Mutating a nanobody against a glyoxalase family protein

The starting design is a 121-residue nanobody that the model cannot seat with any confidence on its target, a glyoxalase family protein from Verrucomicrobiota. All structures and binding changes described here are computational predictions, not experimental observations.

Target sequence: MTQAIAPILDSIGQLEIRVGDLEEARAFYVDALGVEMDSSFGQTMMLRCGDLSIMVQESTTRPIGCPIYFRVDGRVHEVAEHLKANGIHFKSGPSCIVEEFMGKSSWLGFFEDPWGNPLGLMGDMPV

Starting nanobody: QVQLQESGGGLVQAGGSLRLSCAASRSTADVLVTNWYRQPPGMQRELVATIFFDGRIMYADSVKGRFTISRDRARNTVYLQMNSLKPEDTGVYYCNALYYYAEEPEIYEYWGQGTQVTVSS

Predicted complex (target, then binder):
Amino acid sequence: MTQAIAPILDSIGQLEIRVGDLEEARAFYVDALGVEMDSSFGQTMMLRCGDLSIMVQESTTRPIGCPIYFRVDGRVHEVAEHLKANGIHFKSGPSCIVEEFMGKSSWLGFFEDPWGNPLGLMGDMPV
Amino acid sequence: QVQLQESGGGLVQAGGSLRLSCAASRSTADVLVTNWYRQPPGMQRELVATIFFDGRIMYADSVKGRFTISRDRARNTVYLQMNSLKPEDTGVYYCNALYYYAEEPEIYEYWGQGTQVTVSS
């Protein structure tokens, strides 16, 4: 009968990525990665990834961002090959990080955008 | 270079409990996954519990409901709480962790030395 207390912060509304050039960023995120574009204005481009908004901000001050991992369960190898065909260079992987466990394996791959922002591809594959 | 050190193993009667610890010698900020394996006598090593960096947890069916994996970030330590122990839980328990370092873009795998768990009937 005990009910857990609901968290106060329970949803992420938006992420931000800082880039050096919006046209180059559009070629990378929209054309090469296939992330949906909502709009752009000024030095800002707004992307949509599922329910999550990603703000891409052109800036001369660009601290390295937090890693963003795109989840593609069931499609890791297909998506990785597609991204490679579009010019994405995986710095590592995709590699199997948990082998055959409860009917699936878990995979991670790592790459970067042109400005060094860390990105990843993650997912489980059926065995 | 990371060193993993297990502790908490021992001899316990069936129905009892043990808590295993896996202490990392360096920060776990770059850890992708930490696993607990066990090797029963005369058998191959098998995965029993997994905790991912993003917080997802997985258990083998044979331990589900009895074992709990958890993490203490401040101590760089992952725990395996083992309740309702059975003789078939006897074996050497190993901590395993995979790390990713962006500056050296490779996945690095580390193993602890193992800790013996013996469950008497």
């Amino acid at each position: 009968m005990t009910q857990a207390i609901a968290p106060i912060l329970d949803s992420i509304g938006q992420l931000e990525i800082r880039v050096g050039d919006l046209e180059e960023a559009r070629a990378f995120y929209v054309d090469a990665l296939g992330v949906e574009m909502d709009s752009s204005f000024g030095q800002t481009m707004m992307l949509r990834c599922g329910d999550l908004s990603i703000m891409v901000q052109e800036s001369t001050t660009r601290p390295i961002g937090c890693p963003i991992y795109f989840r593609v369960d069931g499609r890791v190898h297909e998506v990785a090959e597609h991204l490679k065909a579009n010019g994405i260079h995986f710095k590592s992987g995709p590699s199997c990080i948990v082998e055959e466990f409860m009917g699936k394996s878990s995979w991670l791959g790592f790459f970067e955008d042109p400005w060094g922002n860390p990105l990843g591809l993650m997912g489980d594959m059926p065995v | 270079q990371v060193q993993l050190q297990e502790s908490g193993g021992g001899l316990v009667q069936a129905g009892g409990s043990l808590r295993l610890s896996c202490a990392a010698s360096r920060s776990t900020a770059d850890v992708l996954v930490t696993n607990w394996y066990r090797q029963p006598p005369g058998m191959q090593r098998e995965l029993v519990a997994t905790i991912f960096f993003d917080g997802r947890i997985m258990y083998a069916d044979s331990v589900k409901g009895r074992f709990t994996i958890s993490r203490d970030r401040a101590r760089n330590t992952v725990y395996l709480q083992m309740n309702s122990l059975k003789p078939e839980d006897t074996g050497v328990y190993y901590c395993n962790a995979l790390y990713y370092y962006a500056e050296e873009p490779e996945i690095y795998e580390y193993w602890g030395q193992g800790t013996q768990v013996t469950v008497s009937s």

Residues are numbered sequentially along each chain, without an antibody scheme. Each candidate is made by mutating the incumbent, the best nanobody so far.

1. Glu106 to Tyr trades a CDR3 carboxylate for an aromatic ring. With no reliable pose, the glutamate has no known partner. Compared with the incumbent, this candidate shows a predicted loss of affinity. Its placement is also uncertain, so contacts offer no explanation, and the mutation is dropped.

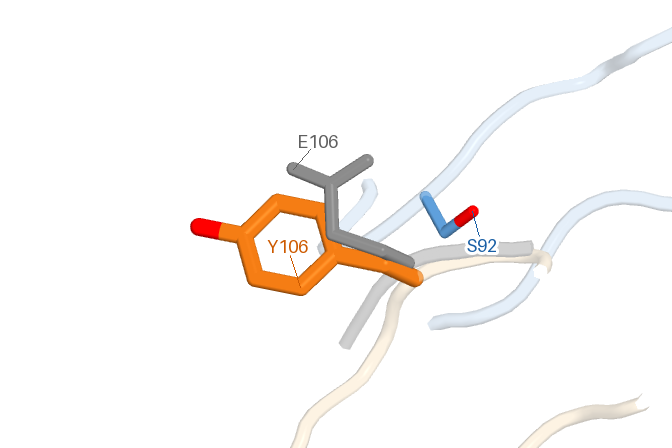
Glu106 to Tyr, with the old side chain in gray, the new one in orange and target Ser92 in blue. Dashes in these pictures mark polar contacts in a single prediction; some don't hold up in repeat predictions, and the text doesn't count them.

2. Tyr100 to Lys puts a flexible cation in place of a CDR3 ring whose neighbours are likewise undefined. There is reason to expect that this makes binding weaker. No settled complex emerges to show why, and Tyr100 stays.

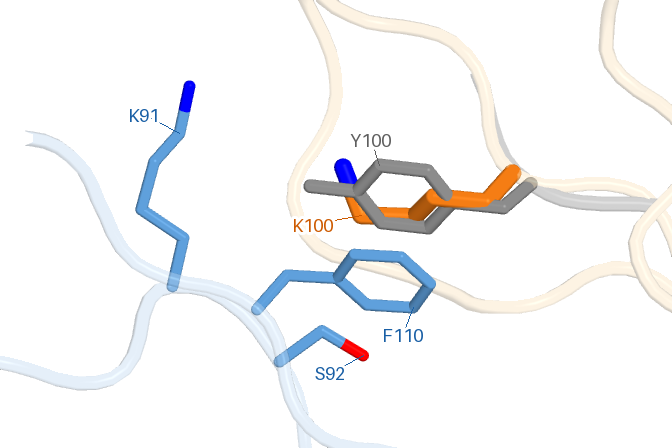
Tyr100 to Lys, with target Lys91, Ser92 and Phe110.

3. Leu32 to Tyr enlarges a CDR1 side chain, while Asp54 to Pro removes a charge and constrains CDR2. Neither original residue has assignable contacts. The pair is expected to lower affinity. The pose remains unresolved and the effects cannot be separated, so both are set aside without explanation.

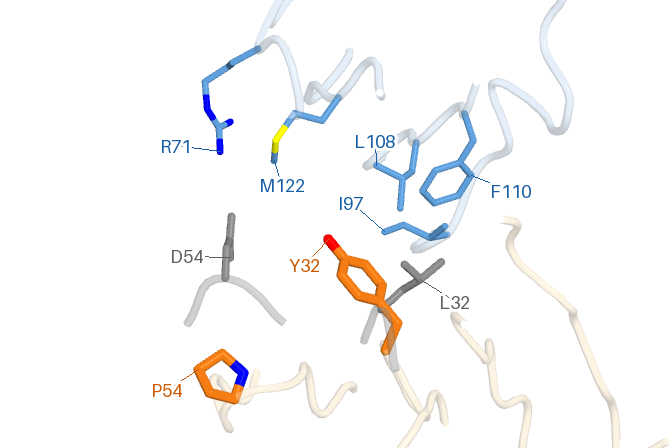
Leu32 to Tyr and Asp54 to Pro, with target Arg71, Ile97, Leu108, Phe110 and Met122.

4. Tyr100 to Val replaces the still unplaced ring with a small, branched hydrophobe. In predicted binding, this is a step backward. There is again no dependable pose, but losses with both lysine and valine suggest that the tyrosine matters. The starting design remains the incumbent.

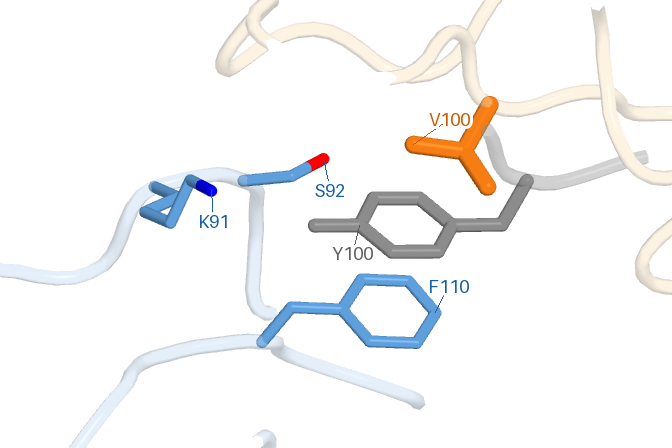
Tyr100 to Val, with target Lys91, Ser92 and Phe110.

5. Asp30 to Arg reverses the charge of a CDR1 residue with no established partner. The candidate shows a computed gain in affinity and becomes the incumbent. The nanobody now has a credible pose, with Arg30 resting against target Pro67. Longer reach or the change in charge may be responsible, though there is no reliable earlier pose for comparison.

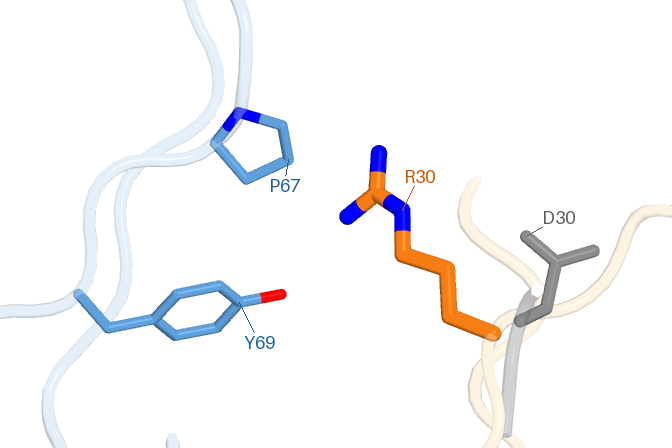
Asp30 to Arg, with target Pro67 and Tyr69.

6. Asp54 to Glu comes together with Tyr100 to Val. In the incumbent, the aspartate forms a salt bridge with target Arg71 and the tyrosine lies against target Phe110. There is reason to expect much weaker binding, and neither mutation is kept. The model can no longer place the nanobody. Valine, already unfavorable alone, probably cannot cover the target ring as tyrosine does. The longer acid may also misalign the salt bridge, but its share is unknown.

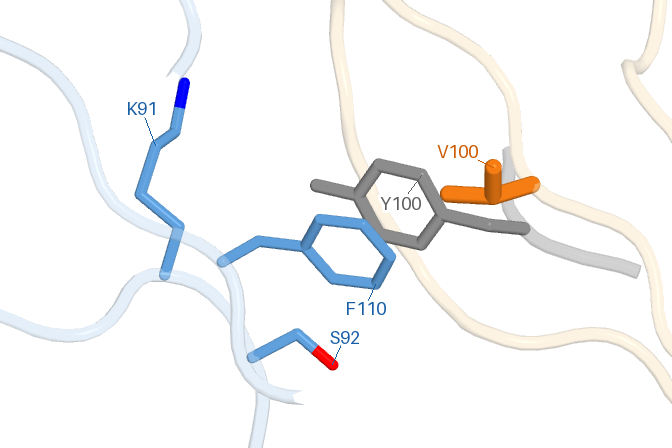
Tyr100 to Val, shown with target Lys91, Ser92 and Phe110.

7. Met58 to Pro alters a CDR2 residue that leans on target Phe101. The mutation is expected to raise affinity and is carried forward. Proline keeps that contact, while binder Asp54 gains packing against target Met122 and binder Asp61 loses its packing against target Met102. A compact, rigid ring may meet the phenylalanine at less entropic cost than a flexible methionine.

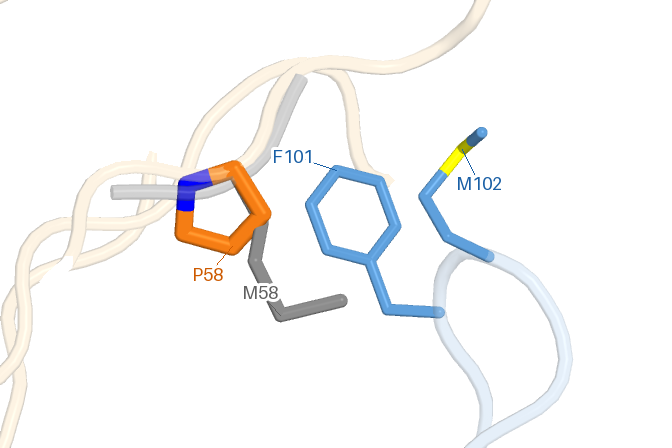
Met58 to Pro, with target Phe101 and Met102.

8. Ala102 to Asp and Pro105 to Gly change CDR3 beside target Lys91, which the alanine grazes and the proline packs against. In modelled binding, the pair improves on the incumbent, and both are kept. Asp102 makes a salt bridge and a backbone hydrogen bond with that lysine, although it also lies near the like charge of target Glu112. Target Ser92 gains a backbone hydrogen bond with binder Gly105 and packing from binder Tyr100, while binder Arg30 comes off target Pro67. Charge pairing and a more pliable loop could both contribute.

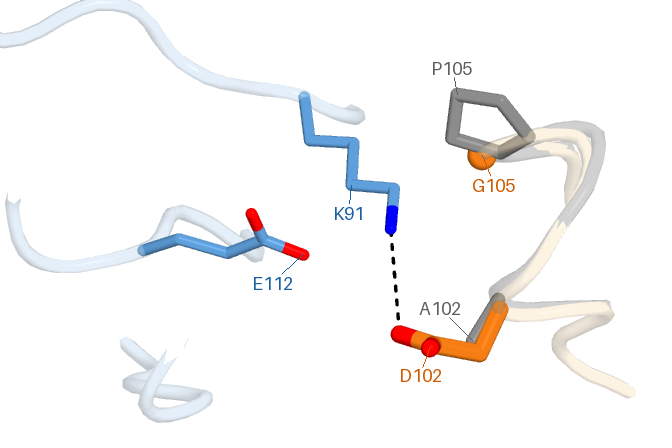
Ala102 to Asp and Pro105 to Gly, with target Lys91 and Glu112.

9. Ile107 to Val shortens a CDR3 side chain in light contact with target Ser92, Ser95, Ile97 and Phe110. Against the incumbent, the candidate shows a predicted loss of affinity and is dropped. Valine still brushes the others but no longer reaches target Ile97, suggesting that even glancing hydrophobic coverage is useful here.

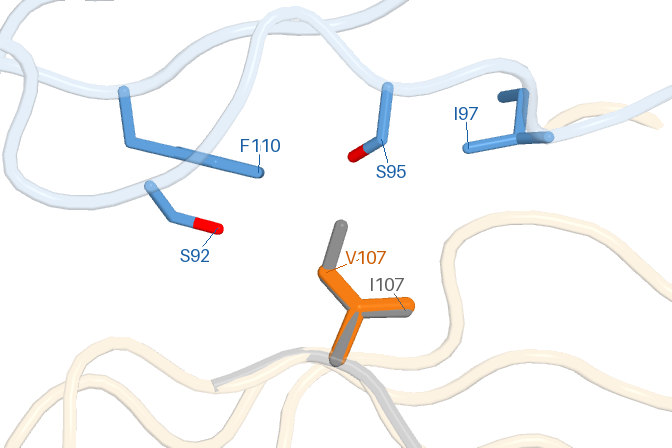
Ile107 to Val, with target Ser92, Ser95, Ile97 and Phe110.

10. Phe52 to Leu removes a CDR2 ring that sits against target Ile97, Val98 and Ser106. There is reason to expect stronger binding, and leucine joins the incumbent. It retains only the packing with target Val98. Binder Phe53 and Asp54 also come away from target Met122, and binder Gly105 loses its hydrogen bond to target Ser92. These losses do not explain a gain; perhaps the ring crowds the interface.

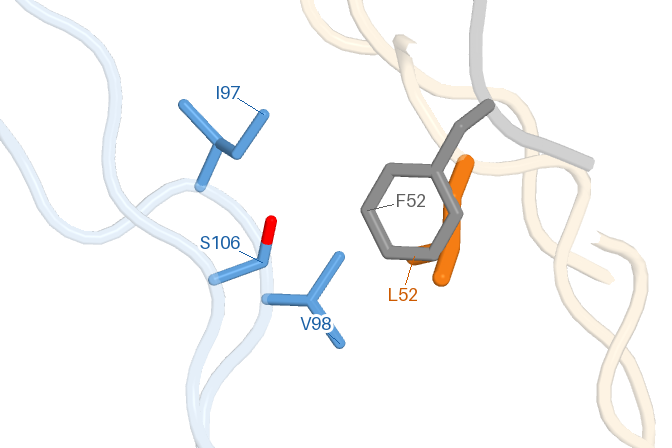
Phe52 to Leu, with target Ile97, Val98 and Ser106.

11. Thr50 to Gly deletes a CDR2 side chain that just skims target Val98 and Phe101. This is expected to lower affinity sharply, so threonine stays. Glycine has no persistent target contact, while binder Phe53 now meets target Ile97 and binder Arg56 hydrogen bonds to target Ser106. The shifts suggest that a beta-branched residue here supports the shape of CDR2, which glycine would loosen.

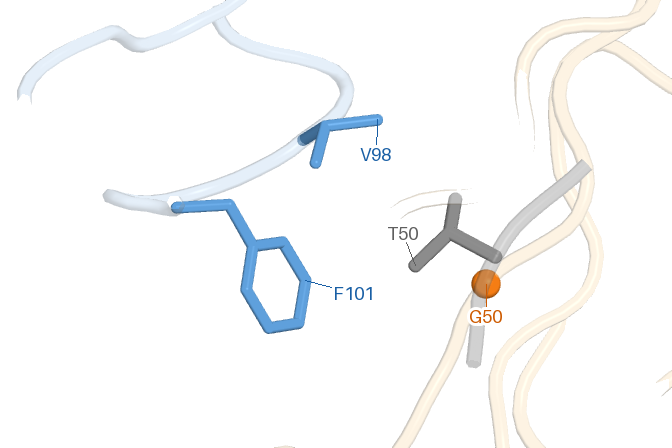
Thr50 to Gly, with target Val98 and Phe101.

12. Gly105 to Lys adds a long cationic side chain where CDR3 lightly touches target Lys91 and Ser92. For predicted binding, it is a step backward and is not kept. The new lysine packs against target Lys91, bringing like charges together. Binder Asp102 loses its backbone hydrogen bond to that residue, though it also moves clear of target Glu112. Repulsion and lost backbone freedom are both plausible costs.

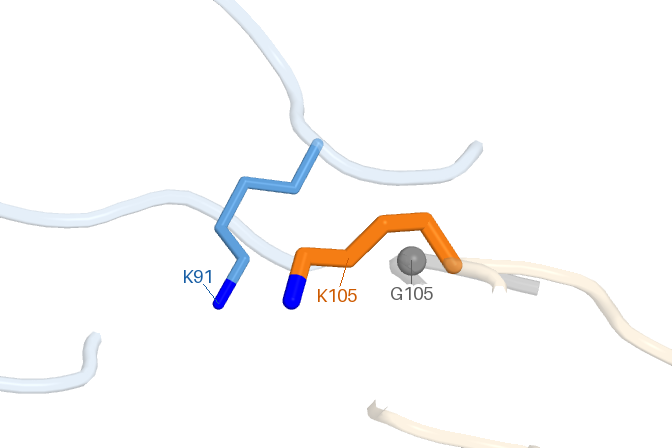
Gly105 to Lys, with target Lys91.

13. Asp102 to Glu lengthens the acid that holds target Lys91 by a salt bridge and a backbone hydrogen bond, close to target Glu112. The candidate shows essentially no change in computed affinity, so the incumbent stands. Glutamate keeps the hydrogen bond and the nearby like charge but loses the salt bridge. Binder Gly105 regains its backbone hydrogen bond to target Ser92, which may compensate.

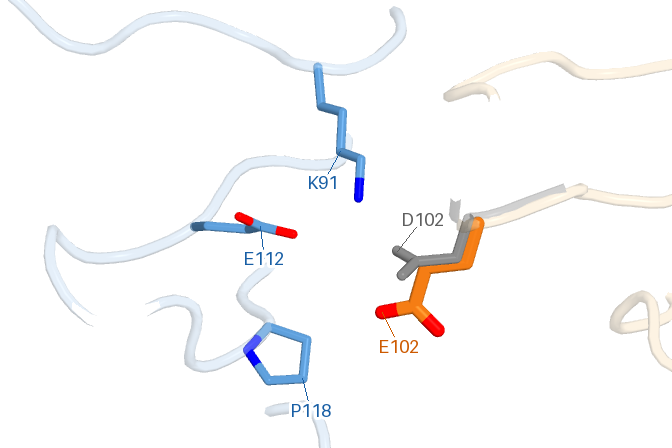
Asp102 to Glu, with target Lys91, Glu112 and Pro118.

14. Thr50 to Val and Tyr59 to Phe each take a hydroxyl out of CDR2. The threonine grazes target Val98 and Phe101, and the tyrosine target Phe101 and Met102. There is reason to expect stronger binding, and both are carried forward. Val50 keeps the same light contacts, while Phe59 has no lasting partner on the target. Binder Leu52 replaces binder Leu47 against target Phe101, and binder Arg56 approaches the like charge of target Lys104. Valine may preserve threonine's branched shape while better suiting a nonpolar patch, but neither mutation can be credited alone.

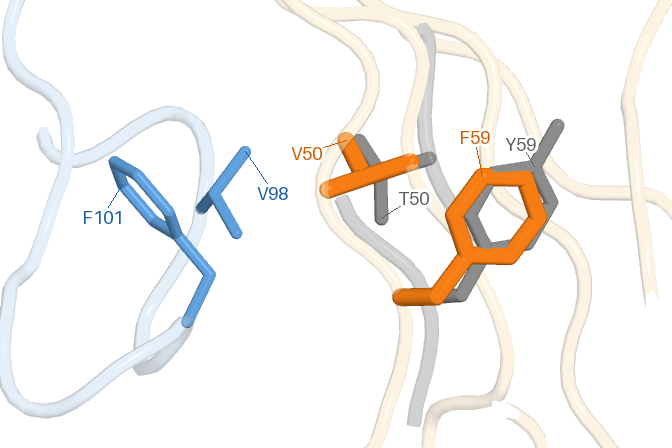
Thr50 to Val and Tyr59 to Phe, with target Val98 and Phe101.

15. Tyr100 to Phe strips the hydroxyl from the ring lying against target Ser92 and Phe110. The mutation is expected to lower affinity and is dropped. Phenylalanine keeps both contacts. Farther away, binder Leu47, Val50 and Ala60 replace Leu52 against target Phe101, and binder Pro58 leaves target Met102. The hydroxyl may influence how the whole nanobody sits, although the local contacts do not show how.

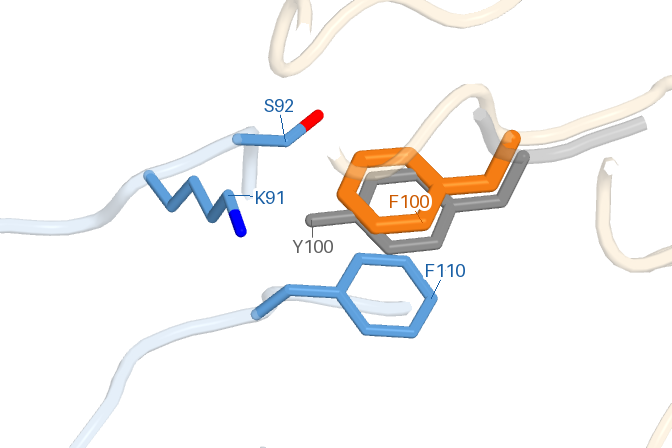
Tyr100 to Phe, with target Lys91, Ser92 and Phe110.

16. Tyr100 to His puts a smaller, more polar ring at the same contact with target Ser92 and Phe110. In modelled binding, this falls behind the incumbent, and tyrosine stays. Histidine retains only the Phe110 packing. Binder Asp102 loses its salt bridge to target Lys91 and its proximity to target Glu112, and binder Pro58 again leaves target Met102. The smaller ring probably braces CDR3 less well.

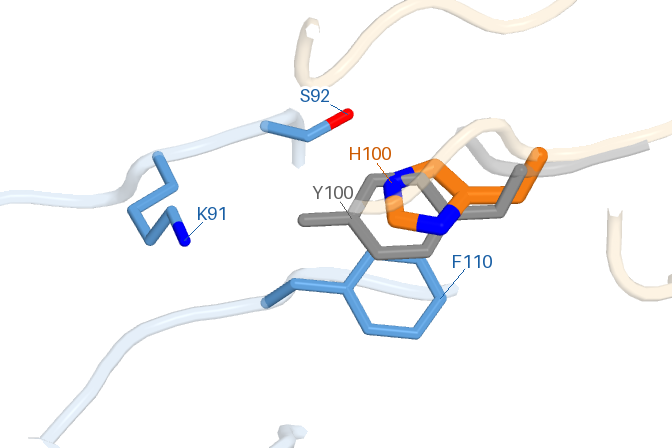
Tyr100 to His, with target Lys91, Ser92 and Phe110.

17. Leu52 to Phe restores the original ring where leucine meets target Phe101, and Gly105 to Gln adds a neutral side chain where glycine skims target Lys91 and Ser92. The candidate shows a large predicted loss of affinity and is discarded. Phe52 returns to target Ile97, Val98 and Ser106, and Gln105 lies against target Lys91. Among other shifts, binder Leu32 comes off target Ile97 and binder Pro58 off target Met102. The earlier preference for leucine implicates the ring, and glutamine may add a cost by restricting CDR3.

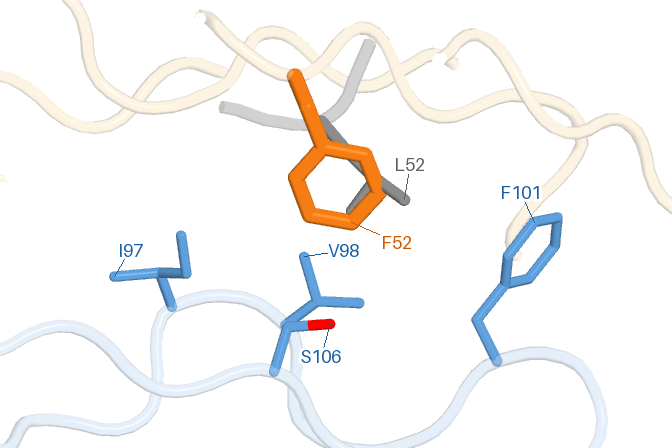
Leu52 to Phe, with target Ile97, Val98, Phe101 and Ser106.

The best design is candidate 14, which carries Asp30 to Arg, Thr50 to Val, Phe52 to Leu, Met58 to Pro, Tyr59 to Phe, Ala102 to Asp and Pro105 to Gly. It is predicted to bind far better than the start, with a confidently modelled interface.

Final nanobody: QVQLQESGGGLVQAGGSLRLSCAASRSTARVLVTNWYRQPPGMQRELVAVILFDGRIPFADSVKGRFTISRDRARNTVYLQMNSLKPEDTGVYYCNALYYYDEEGEIYEYWGQGTQVTVSS

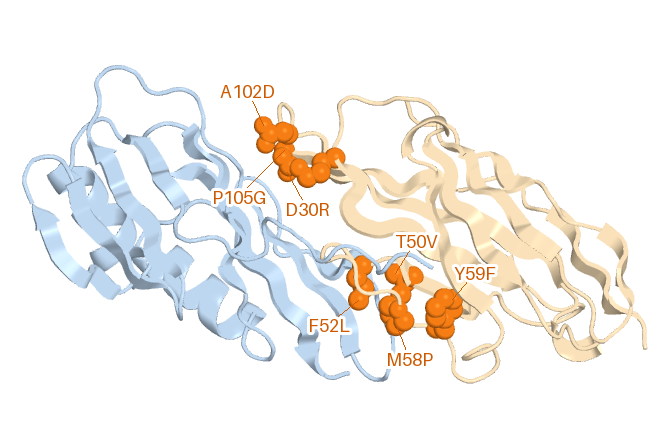
The final complex, with the target in pale blue, the binder in pale orange and the side chains that differ from the start as orange spheres.

The predictions favor a binder that covers the hydrophobic face of the target's strands and the adjoining loop. Binder Leu32, Val33 and Leu98 gather around target Ile97, binder Phe53 lies against target Tyr69 and Leu108, and binder Tyr100 spans target Ser92 and Phe110. Near target Phe101, moderate nonpolar side chains are preferred: leucine at binder position 52, proline at 58 and a beta-branched residue at 50.

Polar contacts complete the site. Binder Arg30 ends up hydrogen bonded to target Tyr69, while binder Asp54 and Arg56 pair with target Arg71 and Asp124, respectively. Beside target Lys91, the favored arrangement is either acid at binder position 102 together with glycine at 105. The predictions argue against replacing binder Tyr100, even with another ring, and against glycine at 50, phenylalanine at 52, lysine at 105 or valine at 107. They appear to reward fit more than sheer contact, since a well-packed ring can be dispensable while a side chain that only grazes the target is worth keeping.